A binder for this Sphingobacterium thiol-disulfide isomerase/thioredoxin faces a chemically mixed surface, where charged and polar loop residues lie among hydrophobic side chains. The starting design is an 88-residue minibinder. All structures and outcomes described here are computational predictions, not measurements.

Target sequence: MKTFTLIIITFLLIPTKRVSAQAPTQIPYFSLQEVFTGKSFKTSDLPKEGLIIFNYYDTGCSHCQKMGAGIAEQIQSFKNIKFYFVAMNDVEYVEGFINMFAKKLRPHPNVSFILDKNGQFISLFKPTQTPSLYIYDAKTHKLLKHLDGVDDVKVLQVALQQLIK

Starting binder sequence: PPPPRFETPEEQEEYERRLLRELDRMLRQLEEIRPFVSGPTPEEVEGLIILANIYRENPQQATALPQLRRVVKRVLREGEEERRRRRR

Folding the sequences together gives this model.
């Protein structure tokens, strides 16, 4: 009498610990602070017309420095667009970044610098690279384009031309 | 503050190896306490994991590292307190 030993081979699926790469299709609720003033900055404070661009960056990131410099050089050409530069870096780092790479961005009425003190922006927008640019319609809050890891302002300009048409 | 300056390439490589080990430890600790972190706000642990991974890929450019360390320390403390509570 042959005993059949049933060997159950369980394939252990190693979970892929992937951070979601999907940008939110609608601007989520957030509660952050302006880096220079400490003033509350919430989703309800966003402009109601034109385009909103969130630029998630790090002041020491060379690609971020290149994109910041490119935006600064071209800032007068961006019509009806509000830029929010968002980082975990404190005020002295952000001042250094502006002074070295992007002086034209402070002061500028269409540019604000936002502190992501506790990583709320990161958890909501889920960037995988820096800089990460999120282009939204200010009226509908719908995501129009996500440029993740793009450091060339020309690429941003082309994307905007296609959206504004 | 700016990243540390090093006199030799060997010193730079050692700093980066130490930083990468720190980031890997943070990631393991964050994953271990993830089930125990609670609150009324969005999941801070997910955001910290994302940032730690960004810095792991670009350790030379991690200038918000002091801020990351501060928030990770707080979150790990809160998660460990909850873990201890559930074992009792």
């Amino acid at each position: 009498m042959k005993t059949f030993t049933l060997i159950i081979i369980t394939f252990l699926l190693i979970p892929t610990k992937r951070v979601s790469a999907q940008a939110p299709t609608q601007i989520p609720y957030f509660s952050l602070q302006e880096v220079f003033t400490g003033k509350s900055f919430k989703t309800s404070d966003l402009p109601k017309e034109g385009l909103i661009i969130f630029n998630y960056y790090d002041t020491g990131c060379s690609h971020c420095q290149k994109m910041g410099a490119g935006i600064a050089e071209q800032i007068q050409s961006f019509k009806n667009i509000k830029f929010y530069f968002v980082a975990m870096n404190d005020v002295e780092y952000v001042e250094g970044f502006i002074n070295m790479f992007a002086k034209k961005l402070r002061p500028h009425p269409n540019v604000s610098f936002i502190l992501d003190k506790n990583g709320q922006f990161i958890s909501l927008f889920k960037p995988t690279q820096t800089p990460s640019l999120y282009i939204y319609d200010a009226k509908t809050h719908k995501l129009l384009k996500h440029l993740d890891g793009v450091d060339d302002v020309k690429v941003l300009q082309v994307a905007l031309q296609q959206l504004i048409k | 503050p700016p990243p540390p300056r090093f006199e030799t390439p060997e010193e730079q490589e050692e700093y980066e190896r130490r930083l990468l080990r720190e980031l890997d430890r943070m990631l393991r600790q964050l994953e271990e306490i993830r089930p125990f972190v609670s609150g009324p706000t969005p999941e801070e642990v997910e955001g910290l994991i994302i940032l730690a991974n960004i810095y792991r890929e670009n350790p030379q450019q991690a200038t918000a590292l002091p801020q990351l360390r501060r928030v990770v320390k707080r979150v790990l403390r809160e998660g460990e307190e909850e873990r201890r509570r559930r074992r009792r």

Initially, the binder's second helix lies against target I122, K126 and T128, its next loop meets target D58 to S62, and its third helix reaches target D90 and N118. Each round makes substitutions in the baseline, the best binder so far.

In the first round, scoring of Q61S+T63S places its predicted binding above the starting design's. Binder S61 gives up the glutamine's hydrogen bonds to target S62 but still touches C61. Binder S63 keeps the threonine's bonds to target D58, T59, G60 and N89 and adds a backbone bond to D58. Smaller side chains may let this loop seat better. The pair becomes the baseline.

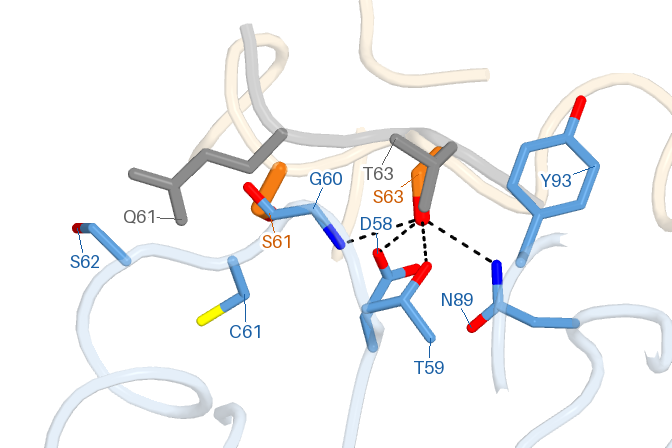
Q61S+T63S near target D58, C61, S62 and N89, with old side chains gray, new ones orange and target residues blue. Throughout, dashed lines are the polar contacts of just the one model drawn; the description keeps to bonds found in a majority of the models.

For E43W+E44K, the prediction in a word is neutral. The tryptophan gains packing against target N118, G119 and Q120, while the lysine loses the glutamate's contact with N118. Gain and loss may cancel, and the baseline stands.

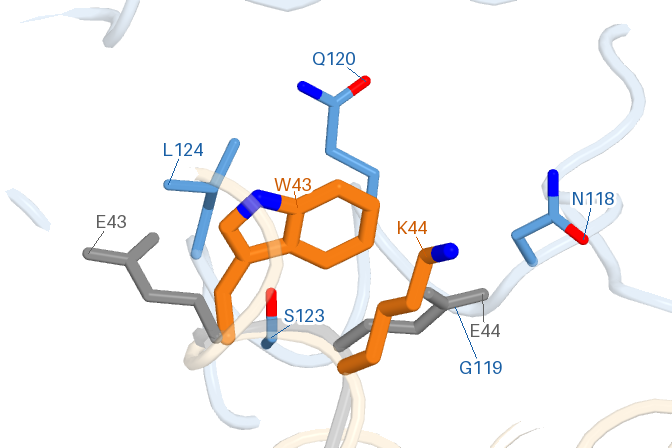
E43W+E44K near target N118, G119, Q120 and S123.

I54W+S63L is expected to leave the binder holding the target far less tightly. No reliable complex emerges, and the pair is dropped. Leucine cannot reproduce the serine's side-chain hydrogen bonds, and tryptophan may crowd target P127 and T128, so either could be responsible.

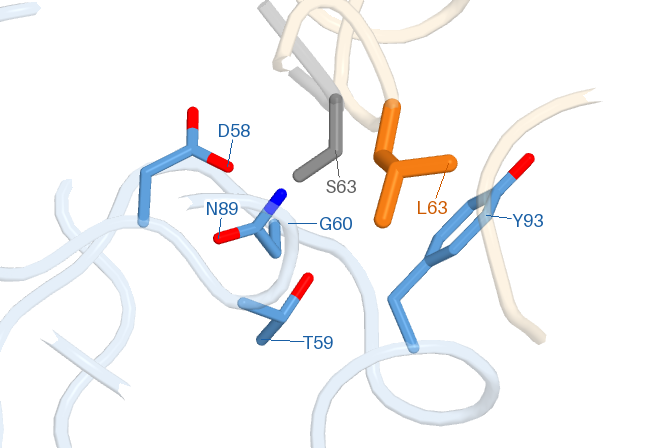
S63L near target D58, T59, G60 and N89.

The predicted effect of P3R+E43D is favorable. The arginine, in the binder's N-terminal loop, only grazes target G60, and the aspartate loses the backbone bond to target S123. Binder S63 gains packing on target Y93, but these contacts do not readily explain the improvement. Both substitutions are kept.

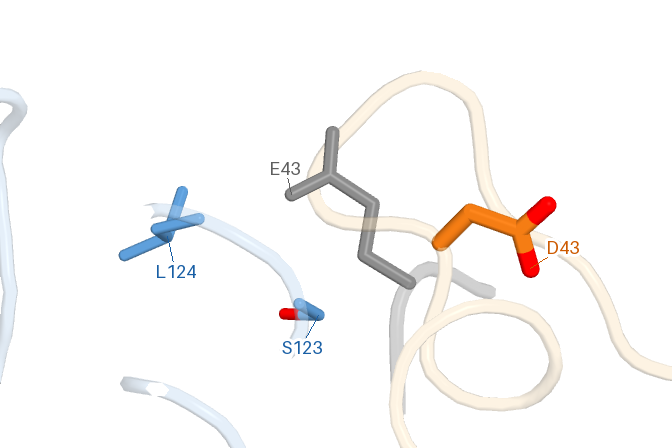
E43D near target S123 and L124.

The computed verdict on A64Y+V71Y is much poorer binding. Binder A64 nestles against target M88 and N89, whereas the tyrosine finds no stable partner. Binder Y71 hydrogen-bonds to target D90, but the binder shifts and its S63 loses hold of target D58. The rings are probably too bulky together, and neither is kept.

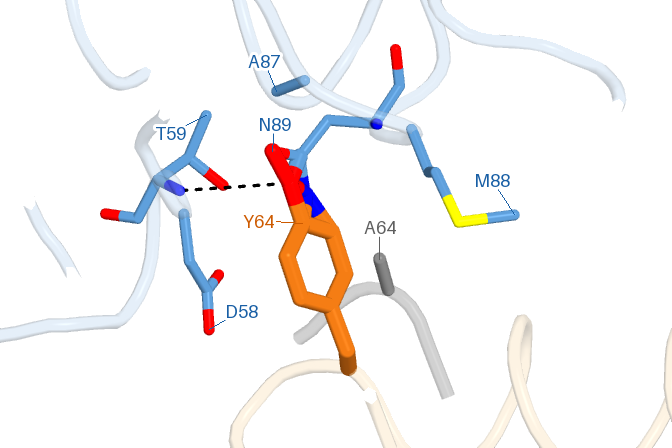
A64Y near target D58, M88 and N89.

For E46K+Q67N, the model indicates severely impaired binding. The lysine puts a positive charge near target K126, which may repel it. The asparagine still bonds to target D90 and adds the M88 backbone, but binder A64 loses its backbone bond to target D58. The baseline is unchanged.

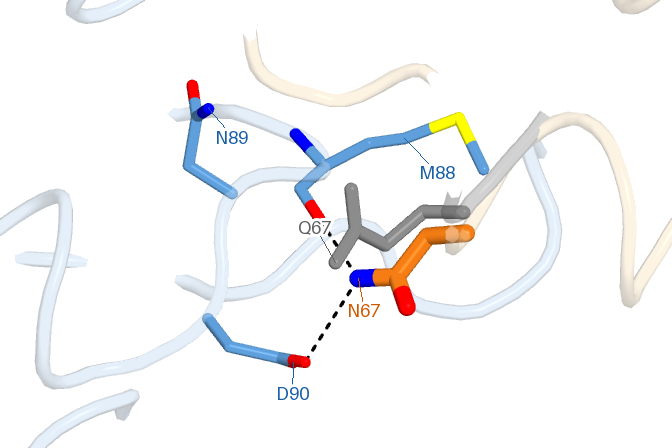
Q67N near target M88, N89 and D90.

Scoring places L51Q+Q67A above the baseline in predicted binding. Binder Q51 still packs against target I122 and adds a hydrogen bond to Y56, which leucine's side chain cannot make. Binder A67 trades the bond to target D90 for packing on M88, and binder D43 forms a salt bridge with target K126. Any of these gains could contribute, and the pair is carried forward.

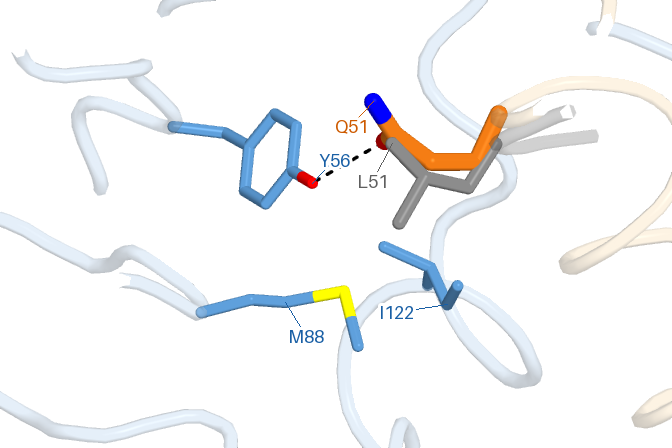
L51Q near target Y56, M88 and I122.

G47K+Q51K is, in short, predicted to be far worse. The model cannot place the binder with confidence. Binder G47 lies close to target I122 and S123, perhaps leaving no room for lysine, and a charge at binder position 51 may be costly beside target I122. Both are discarded.

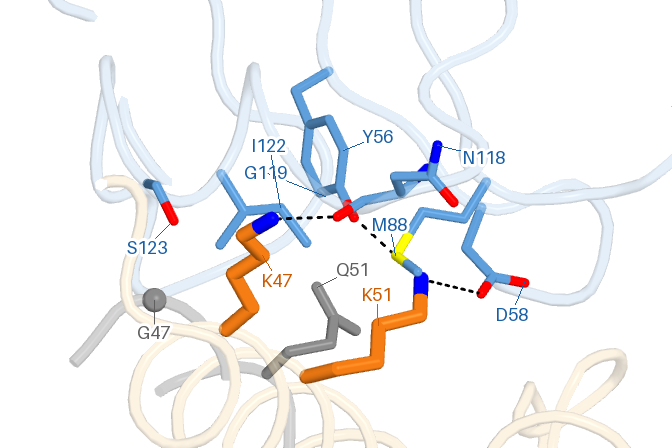
G47K+Q51K near target Y56, I122 and S123.

R34L+A62Y is expected to loosen binding. Neither position, in the binder's first helix or its interface loop, steadily touches the target before or after. The contacts leave the loss unexplained, and the pair is set aside.

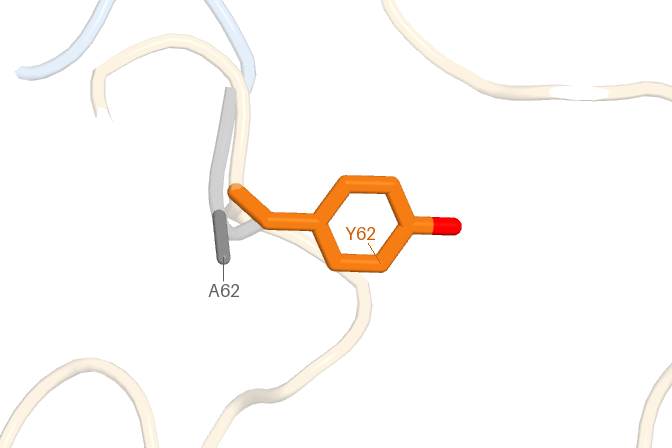
A62Y, with the old binder laid onto the new pose and no target residue close enough to draw.

The modelled effect of N53S+R74F is detrimental. Binder position 53 has no steady partner either way, but phenylalanine loses the arginine's hydrogen bond to the target N118 backbone. Binder D43 also loses target K126, although binder E46 takes over the salt bridge. The lost backbone bond is a plausible cause, and the baseline stays.

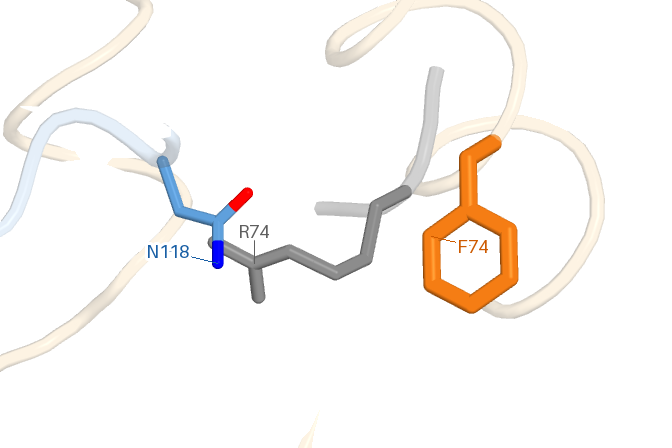
R74F near target N118.

The computed verdict on E46D+Y55I is poorer binding. The shorter acid no longer touches target K126, and isoleucine lacks the hydroxyl with which binder Y55 bonds to target D58. The binder shifts and loses its D43 salt bridge, suggesting that one or both contacts help position the second helix. Neither substitution is retained.

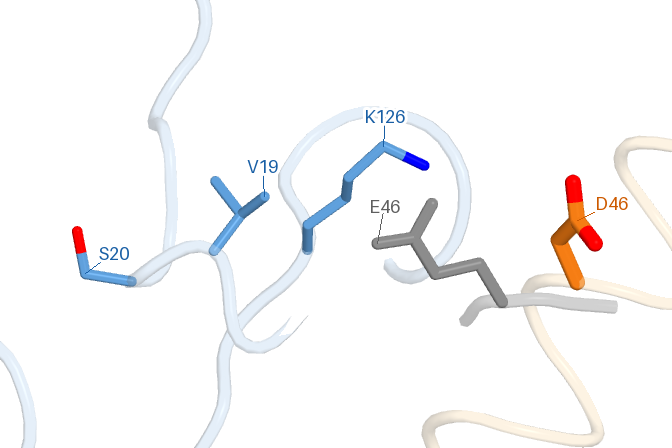
E46D near target V19, S20 and K126.

For P1E+N53D, the model indicates impaired binding. The binder's first residue moves from target F101 to Y93, while position 53 remains without a partner. Binder D43 and E46 both lose target K126, which may explain the decline, though the link to these substitutions is unclear. The pair is dropped.

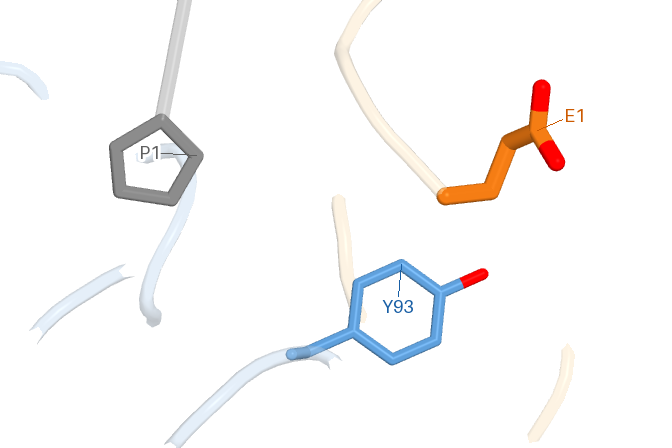
P1E near target Y93, with the old binder laid onto the new pose.

Scoring puts I50W+R74E far below the baseline in predicted binding. No dependable pose is found, and the baseline holds. Tryptophan may overfill the space where binder I50 rests on target K126 and T128, and glutamate cannot donate the arginine's hydrogen bond to the target N118 backbone.

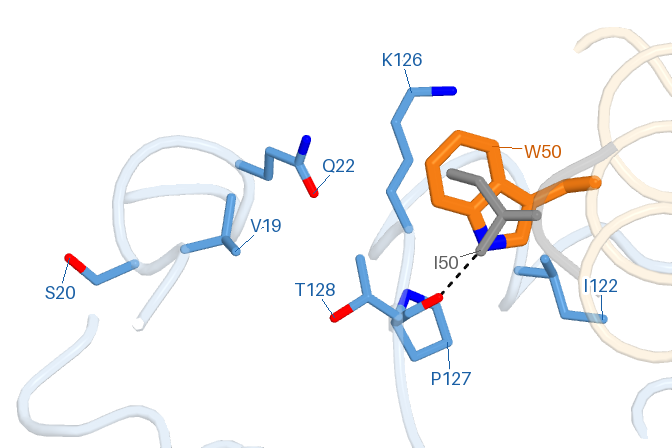
I50W near target I122, K126, P127 and T128.

N53E+A64R is, in brief, predicted to be much worse. The binding geometry becomes uncertain, and both are discarded. Binder N53 has no steady contact to lose, so suspicion falls on the arginine, which, like the earlier tyrosine, may not fit against target M88 and N89.

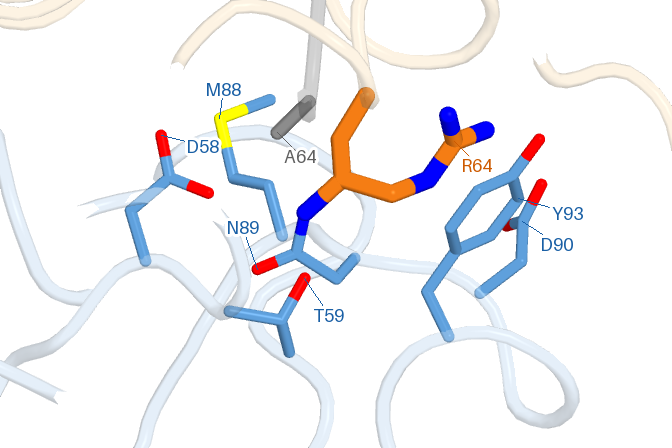
A64R near target D58, M88, N89 and D90.

P1K+S63H is expected to weaken the binder's hold. The lysine exchanges packing on target F101 for a backbone bond to Y93. The histidine keeps bonds to target T59 and G60 but loses D58 and N89, suggesting that a small hydroxyl serves this polar cluster better. The baseline remains.

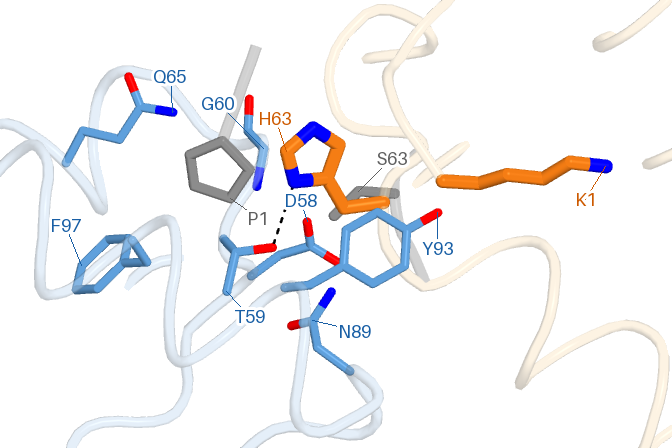
P1K+S63H near target D58, T59, G60, N89 and Y93.

The predicted effect of P1M+I54M is neutral. Binder M1 merely brushes target Y93, while binder M54 packs on target T128 and Q129 as the isoleucine does. A flexible hydrophobic side chain appears tolerated there, but the pair is not adopted.

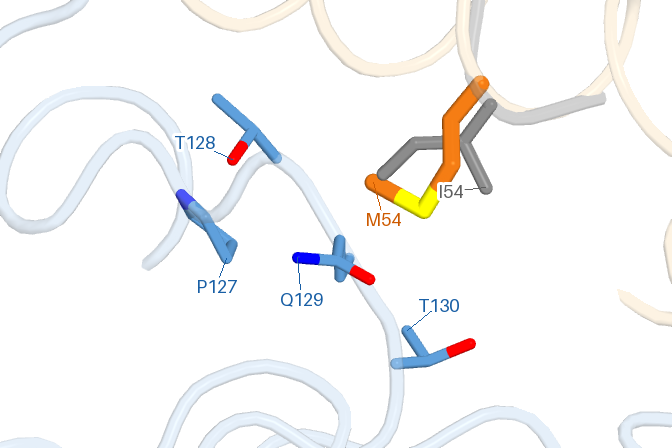
I54M near target P127, T128, Q129 and T130.

The best design overall carries P3R+E43D+L51Q+Q61S+T63S+Q67A. It is predicted to bind far better than the starting design, with a confidently modelled interface.

Final binder sequence: PPRPRFETPEEQEEYERRLLRELDRMLRQLEEIRPFVSGPTPDEVEGLIIQANIYRENPQSASALPALRRVVKRVLREGEEERRRRRR

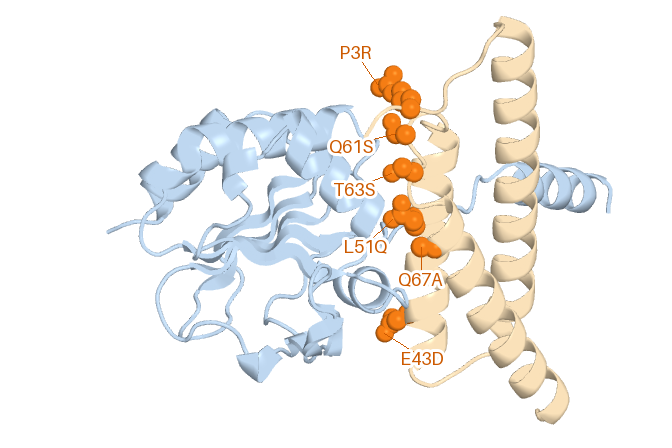
The final complex, with the target pale blue, the binder pale orange and side chains that differ from the start as orange spheres.

Because every substitution is tested in a pair, preferences at single positions are inferences. The predictions favor small residues in and just after the binder's interface loop: serine at 61, serine at 63 to bond with target D58, T59, G60 and N89, and alanines at 64 and 67 against target M88. Along the binder's second helix, they favor acidic D43 and E46 beside target K126, Q51 bonding to target Y56, Y55 bonding to target D58, and medium-sized hydrophobic residues at 50 and 54 over target T128. On its third helix, V71 and R74 hold target N118.

The predictions disfavor pairs that bring tryptophan to binder position 50 or 54, bulk to 63, 64 or 71, or lysine to 46, 47 or 51, as well as those that remove Y55 or R74.